# Design review: a minibinder against an HTH tetR-type domain-containing protein

The target is an HTH tetR-type domain-containing protein from Actinomycetes.

Target sequence: MGRERSDASRNRAKILDAAAGIVALHGVQGLSMAEVAAAAGVGVGTLYRRFGDRSGLAYALIDERERAFQSAFIEGPPPLGPGAEPALRIRAFLHALTDRTMAQLDLLLMAETSGTFARFGGAYDAYHAHLTMLVGRLRPELDAACVADALLAPLAAPLLAYRVRECGVGIERVRSALDALLDGILA

Starting binder: MPLENGKLPRPAADAIAEFLLIAAAMAGNRRLRRRLNDLKDEIYDADLRSDEEVEDFVDGLRDAKNDPARGEMSEELFDRFIELIEDYARRR

Folding the sequences together gives this model.
Amino acid sequence: MGRERSDASRNRAKILDAAAGIVALHGVQGLSMAEVAAAAGVGVGTLYRRFGDRSGLAYALIDERERAFQSAFIEGPPPLGPGAEPALRIRAFLHALTDRTMAQLDLLLMAETSGTFARFGGAYDAYHAHLTMLVGRLRPELDAACVADALLAPLAAPLLAYRVRECGVGIERVRSALDALLDGILA
Amino acid sequence: MPLENGKLPRPAADAIAEFLLIAAAMAGNRRLRRRLNDLKDEIYDADLRSDEEVEDFVDGLRDAKNDPARGEMSEELFDRFIELIEDYARRR
């Protein structure tokens, strides 16, 4: 009984790892049910039954990566996770979220157009609660909830897609701007 | 780290409280949010030498994990923190 659930979970992880590899190598345009099935060593009929279509697979991949990111900042090693001073945790979090957003930009944009990925709600509430807690520890006199919103706003996937891809703003300039904002709050 | 007077060491309690704070923020209704915040406050005073208190707290976490209003909060994180509490109680 537990072994059967364990085997199903490993099979799902294997499929999602294959999908992630294809997206990393060929972009979201290379994400196809047939190629993922081949790479994962499963029948394509199994993928269709489990994920529905290409969009369902993309959503499942985004969800899996959200769970991994949650684990990293809630229980992972410092400075992203517990065990570092709040200022270091905030900096690590904003940098990790920038990197994550850029690494998965096409997937995040695809999910947003499908209406299954809410920019607000779910994942945003977790990021917002986390930053609100850390800002409140660092600068208790500030309106931590509104400061958290201000720190998250520049990391919206459509904005990063426009500035980085279309306008050619280098990712290091984005990181530097976030550090400057954070330094202003720490001062 | 061993228990401190039957309670979790502060770093472990703080980690669980941080998790529950985020889980409460993601909760889909007020009832679950209140329950998660109650668990967050309770972790600092839970006596892990007491099998009954451990079971009651862990059951509270399991109920929240299985509540549909849990939303997108990771089930795996609930499981890992349940295991952490049980490991501390077992090492007693």

All structures and effects described here are computed predictions rather than measurements, and real binding may differ.

## Helices 1 and 4 of the binder

Step 1 makes R80M, and the predicted effect is strongly negative. In the starting design, R80 on helix 4 lies against the target's E75 and forms a salt bridge with it. With methionine, the binder has no reliable placement on the target, probably because a neutral side chain cannot replace the charge pairing. The starting design remains the incumbent, the best so far.

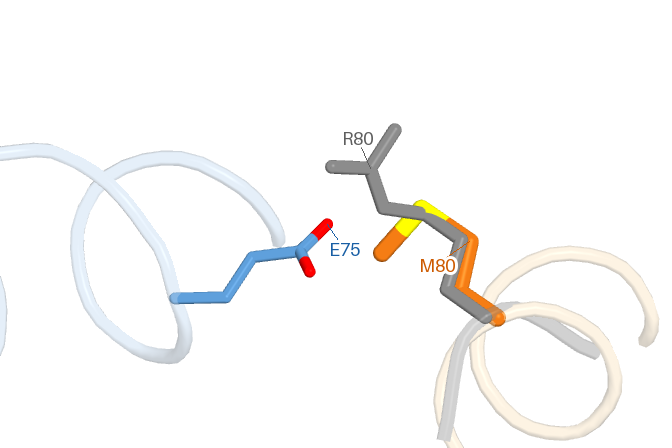
R80M is laid onto the earlier pose beside target E75, with the old side chain gray, the new one orange and the target residue blue. Only one of the repeated predictions is pictured each time, with dashes for its possible hydrogen bonds; some don't hold up in repeat predictions, and the text doesn't count them.

Step 2, E76W, is predicted to be very harmful. The binder's E76, on helix 4, has no consistent partner on the target, yet tryptophan here leaves the binding mode uncertain. The contacts do not explain the loss, and the mutation is dropped.

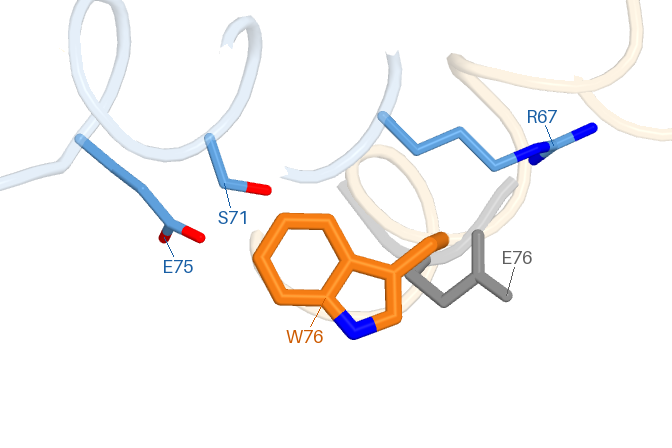
E76W is overlaid on the earlier pose, near target R67, S71 and E75.

Step 3 tries D14R/E86L, with a large negative predicted effect. Neither D14 on helix 1 nor E86 on helix 4 steadily touches the target, but the variant yields no convincing complex. Both mutations make the binder more positive, which might matter, though their effects cannot be separated here. Neither is kept.

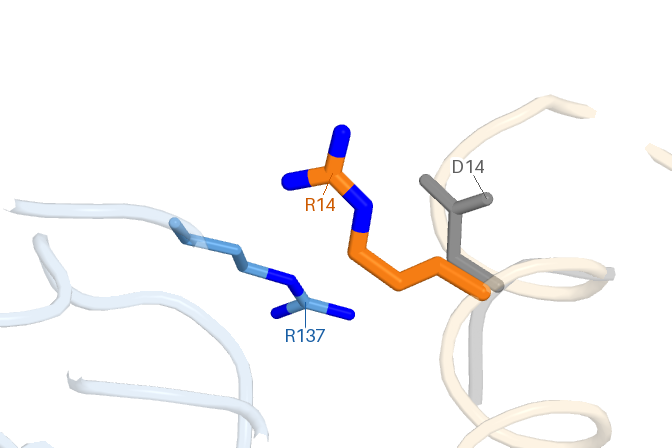
D14R is shown with target R137.

In step 4, I22M/L77R is predicted to be very harmful. The binder's I22 nestles among target F73, I74, A126 and H130, while its L77 rests on target Q70, S71 and E75. The variant has no dependable pose. Flexible methionine or charged arginine may fit these surfaces less well than the compact, branched originals, which both stay.

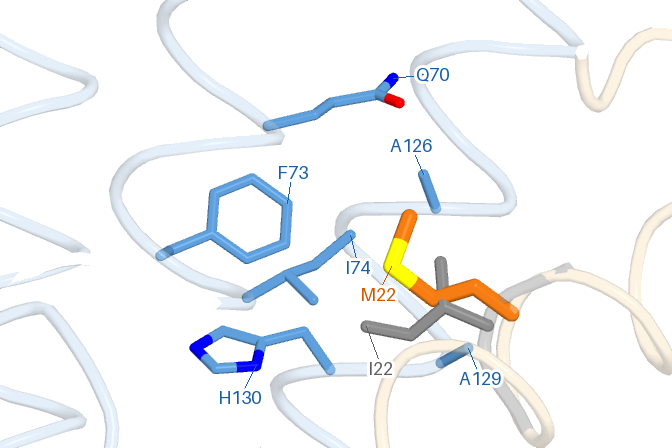
I22M appears among target Q70, F73, I74, A126, A129 and H130.

## The loop before helix 4 and its surroundings

Step 5, E72N/D87R, is predicted to be harmless but brings no gain. The loop's E72 only grazes target Q70, G122 and A123, whereas N72 hydrogen-bonds to target D63 and makes a backbone hydrogen bond with target Q70. Position 87 on helix 4 has no lasting contact either way, and binder R80 gains a hydrogen bond to target S71. Despite the added bonds, the incumbent stands.

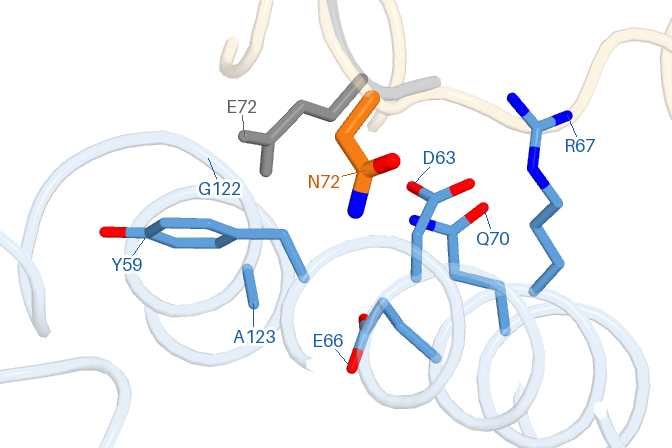
E72N is drawn with target Y59, D63, E66, R67, Q70, G122 and A123.

For A15E/E72N in step 6, the predicted effect is positive. N72 settles against target D63, hydrogen-bonds to that residue's backbone and to target R67, and makes a backbone hydrogen bond with target Q70. On helix 1, where A15 had no steady contact, E15 reaches target P82, although it also approaches the like-charged target E75. A neutral amide plausibly suits the acidic D63 better than glutamate does, but this step cannot divide the credit. Both mutations enter the new incumbent.

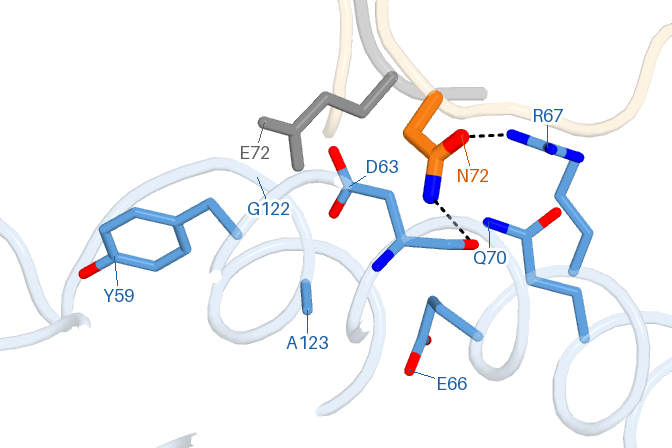
E72N is seen near target residues including D63, R67 and Q70.

Step 7, M73Y, has a strongly negative predicted effect. The loop's M73 leans on target I74, and tyrosine touches target Q70 as well. However, binder N72 loses its backbone-mediated bonds with target D63 and Q70, and binder S74 comes away from target R67. The rigid ring seems to displace its neighbours, so methionine stays.

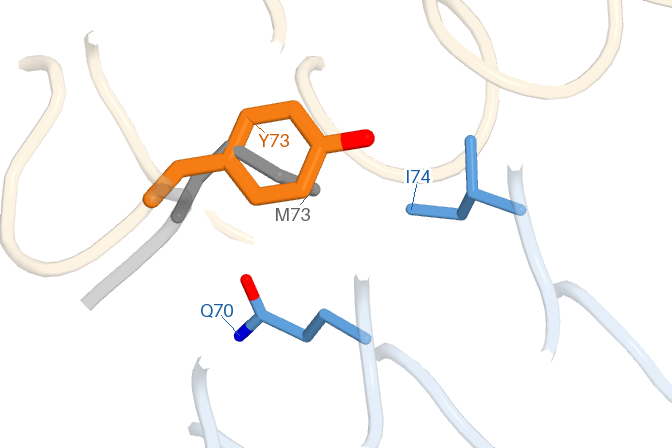
M73Y is shown beside target Q70 and I74.

A25R/S74L, in step 8, is predicted to be very harmful. On helix 1, A25 touches target D125, while R25 instead meets target A129 and hydrogen-bonds to target H128. In the loop, S74 lies against target R67 and has a backbone hydrogen bond with target Q70, but L74 merely brushes target Q70 and I74. Binder N72 also loses its hold on target D63 and Q70. Loop disruption may outweigh the gains, which include a salt bridge from binder E76 to target R67. The pair is discarded.

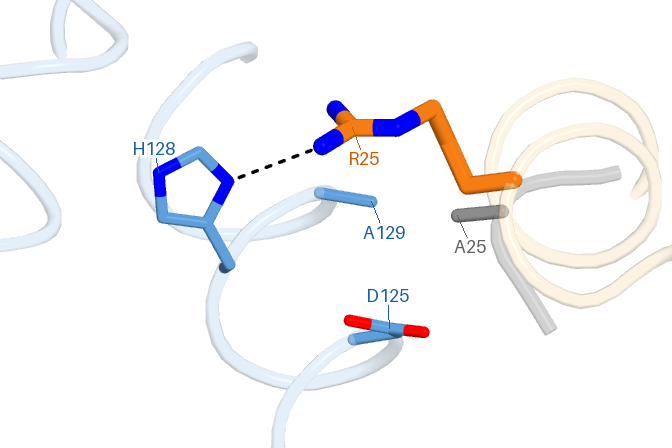
A25R appears with target D125, H128 and A129.

Step 9 is the reversion N72E, and its predicted effect is negative. Asparagine's hydrogen bonds give way to a carboxylate close to the negative target D63, and binder S74 loses contact with target R67. Since binder E15 is still present, this comparison isolates a benefit from N72, which is retained.

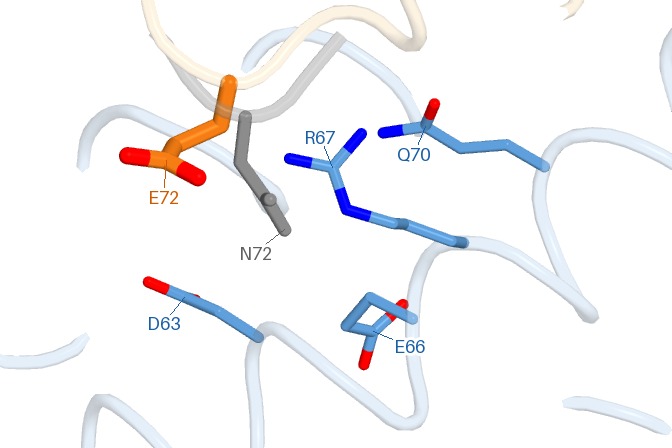
N72E is drawn near target D63, E66, R67 and Q70.

In step 10, the predicted effect of M26W/S74G is neutral. M26 on helix 1 covers target G122 and A126, and tryptophan extends that to target Q70 and A123. G74 keeps the backbone bond with target Q70 but gives up contact with target R67. Elsewhere, binder L21 reaches target A129, binder M73 leaves target I74, and binder E15 is no longer near target E75. Gains and losses may cancel, and the incumbent is unchanged.

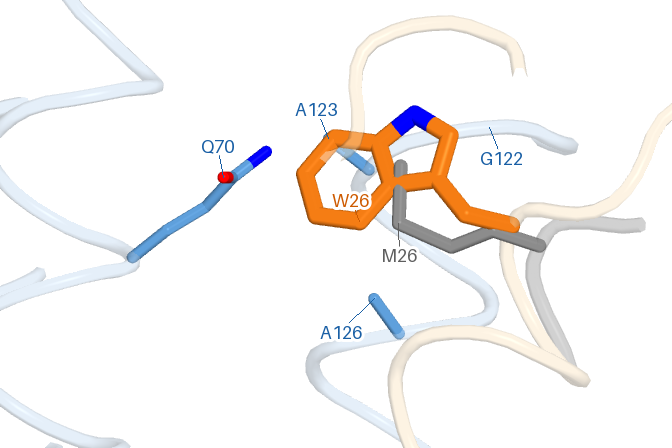
M26W is shown with target Q70, G122, A123 and A126.

Step 11, N72A, is predicted to be harmful. Alanine preserves the backbone hydrogen bond with target Q70 but loses the interactions with target D63 and R67. Avoiding a negative charge here is apparently not enough, and the amide itself seems to contribute. N72 stays.

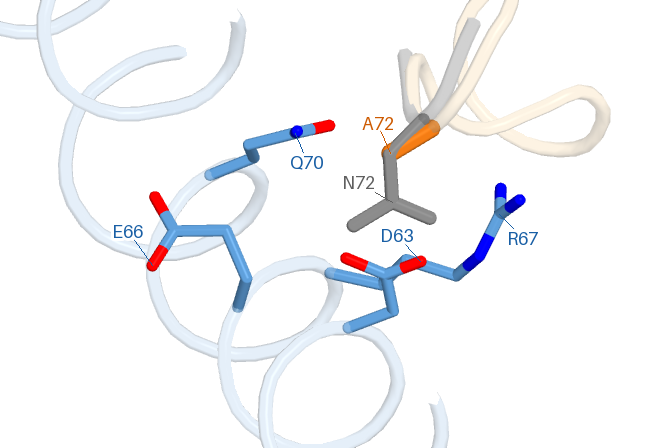
N72A appears beside target D63, E66, R67 and Q70.

## The helices, facing the target and away from it

Step 12 introduces E18P, with a strongly negative predicted effect. Binder E18 forms salt bridges with target R89 and R137 and rests against target M133. With proline, no credible pose emerges. Proline removes the charge and may also distort helix 1, so either could be responsible. The mutation is rejected.

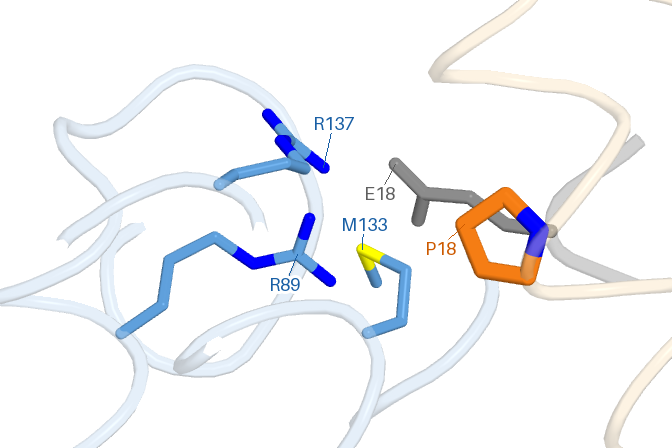
E18P is drawn with target R89, M133 and R137.

L77Y, in step 13, is predicted to be very harmful. The incumbent's L77 fits against target Q70, S71, I74 and E75, whereas the tyrosine variant cannot be placed reliably. The site probably suits a modest aliphatic side chain, a reading consistent with the arginine-containing pair in step 4. Leucine is kept.

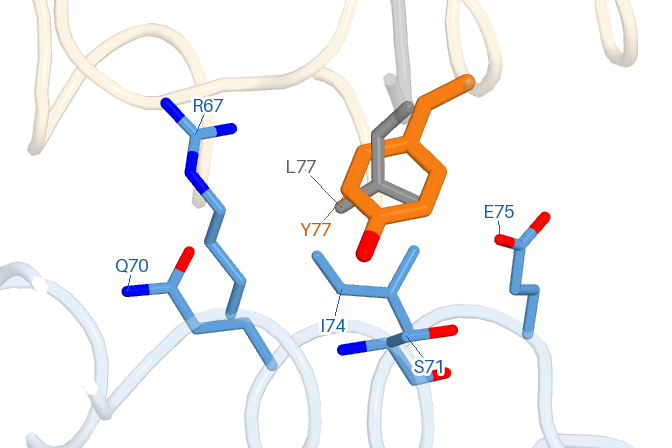
L77Y is shown among target R67, Q70, S71, I74 and E75.

Step 14, L84R, is predicted to be helpful. L84 on helix 4 has no steady target contact, but the longer, positive arginine forms a salt bridge with target E75, already the partner of binder R80. Binder E15 no longer sits close to that glutamate, and binder M73 loses touch with target I74. Better charge matching around target E75 is the likely benefit, and this variant becomes the incumbent.

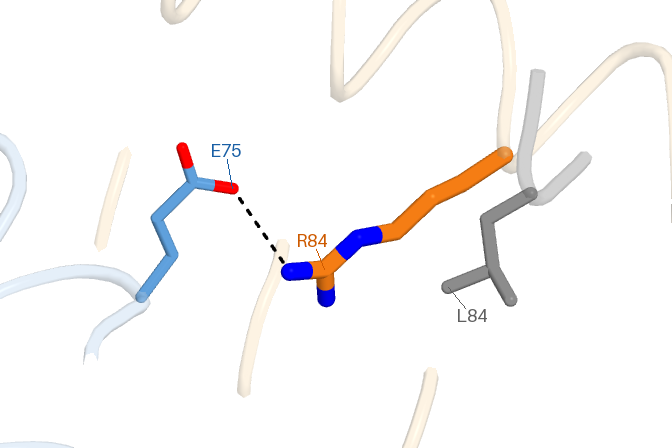
L84R appears with target E75.

Step 15 makes G60D, which is predicted to be harmless. Neither glycine nor aspartate engages the target from this helix 3 position, which probably explains the indifference. With no advantage, it is not carried forward.

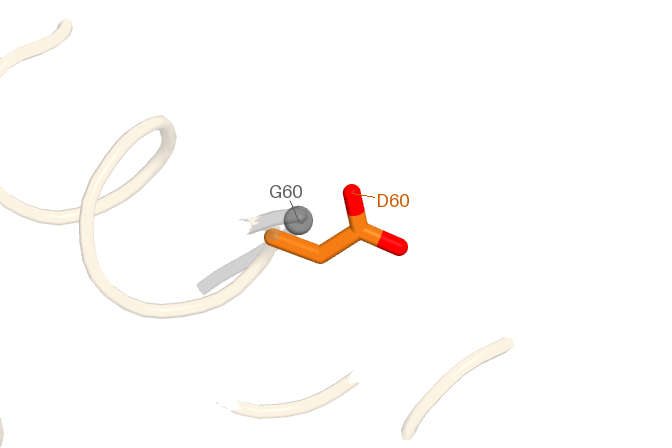
G60D is shown with no target residue near enough to draw.

The predicted effect of E42D in step 16 is negligible. The mutation shortens an acidic side chain on helix 2 that has no target partner before or after. Binder L21 picks up a contact with target A129, but the incumbent holds.

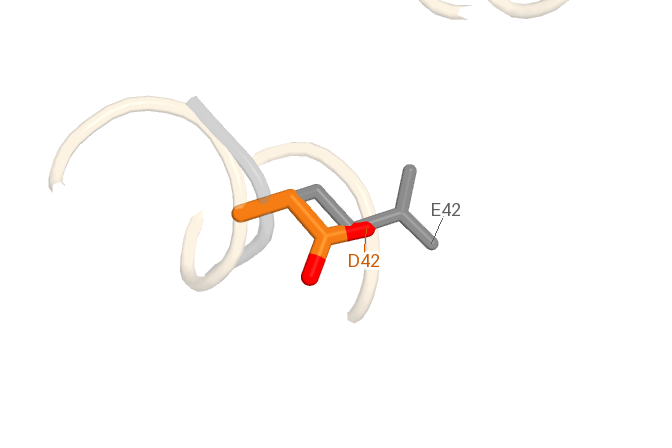
E42D is drawn without target residues, as none lies close enough.

For step 17, A25H/R84H, the predicted effect is strongly negative. Binder A25 only skims target D125 and A129, and histidine makes firmer contact with the latter. H84, shorter than arginine and usually uncharged, loses the salt bridge to target E75. Binder M73 regains target I74, but N72 loses its hydrogen bonds to target D63 and R67, and S74 parts from target R67. Either the missing bridge or the disturbed loop could explain the decline, and neither mutation is kept.

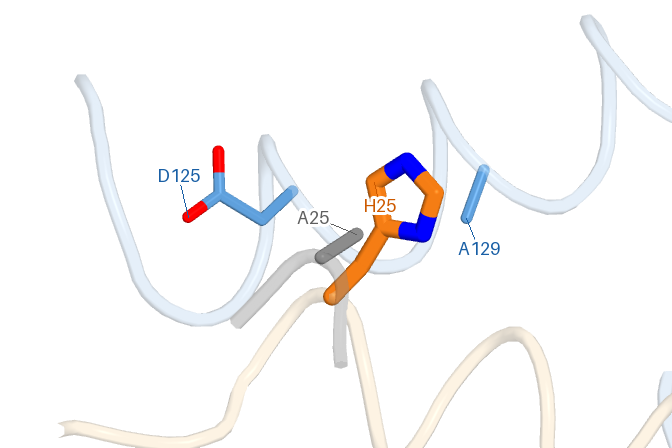
A25H appears next to target D125 and A129.

Step 18 tries D14R alone, and it is predicted to be harmless. Unlike aspartate, R14 touches target R137, as does binder E18 more closely, but the neighbouring positive charges may offset the extra packing. This casts suspicion on E86L or the combination in step 3, although the background has since changed. The incumbent keeps D14.

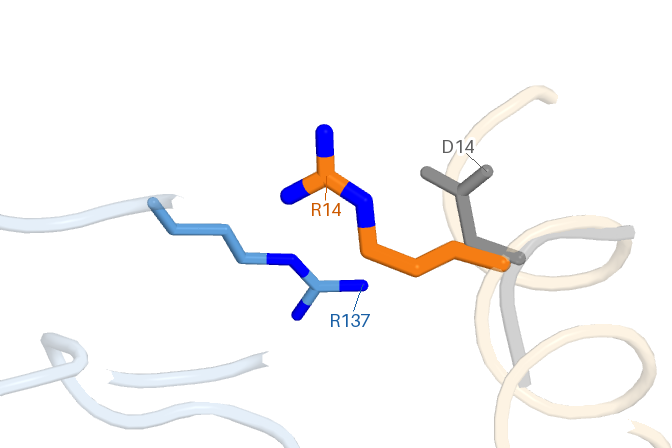
D14R is drawn beside target R137.

## The interface as a whole

The best design overall is that of step 14, which carries A15E/E72N/L84R. Relative to the start, the predicted effect is strongly positive, and the interface is modelled with confidence.

Final binder: MPLENGKLPRPAADEIAEFLLIAAAMAGNRRLRRRLNDLKDEIYDADLRSDEEVEDFVDGLRDAKNDPARGNMSEELFDRFIERIEDYARRR

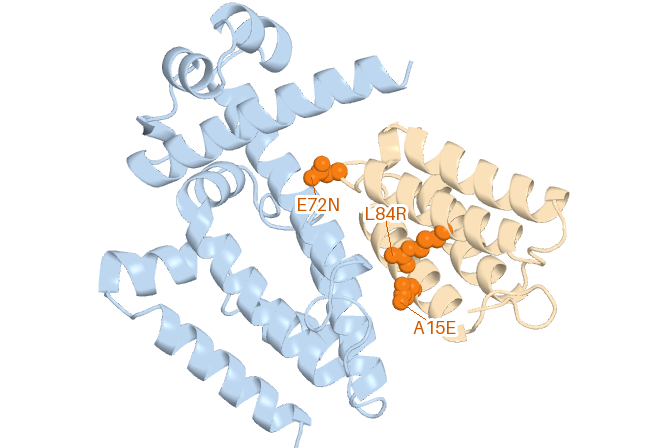
The whole final complex shows the target in pale blue, the binder in pale orange and the side chains that differ from the start as orange spheres.

The predictions favor a hydrophobic centre with matched charges around it. Binder F19, I22, L77 and F81 gather around target I74, while binder L21 meets target M133 and binder M26 covers target G122 and A126. Compact aliphatic residues look safest at 22 and 77, though 22 is changed only in a pair, and 19, 21 and 81 are untested. Around this centre, the favored residues are glutamate at 18 for target R89 and R137, and arginines at 80 and 84 for target E75.

In the loop, the predictions favor asparagine at 72, whose neutral amide suits target D63 and R67, and probably a small residue at 74 that preserves the backbone bond with target Q70. They disfavor removing the salt bridges, proline at 18, tyrosine at 73 or 77, and tryptophan at 76. Larger residues at 25 deserve caution, although they appear only in pairs. Above all, a new contact is expected to be a poor trade when it comes at the cost of the loop's hydrogen bonds.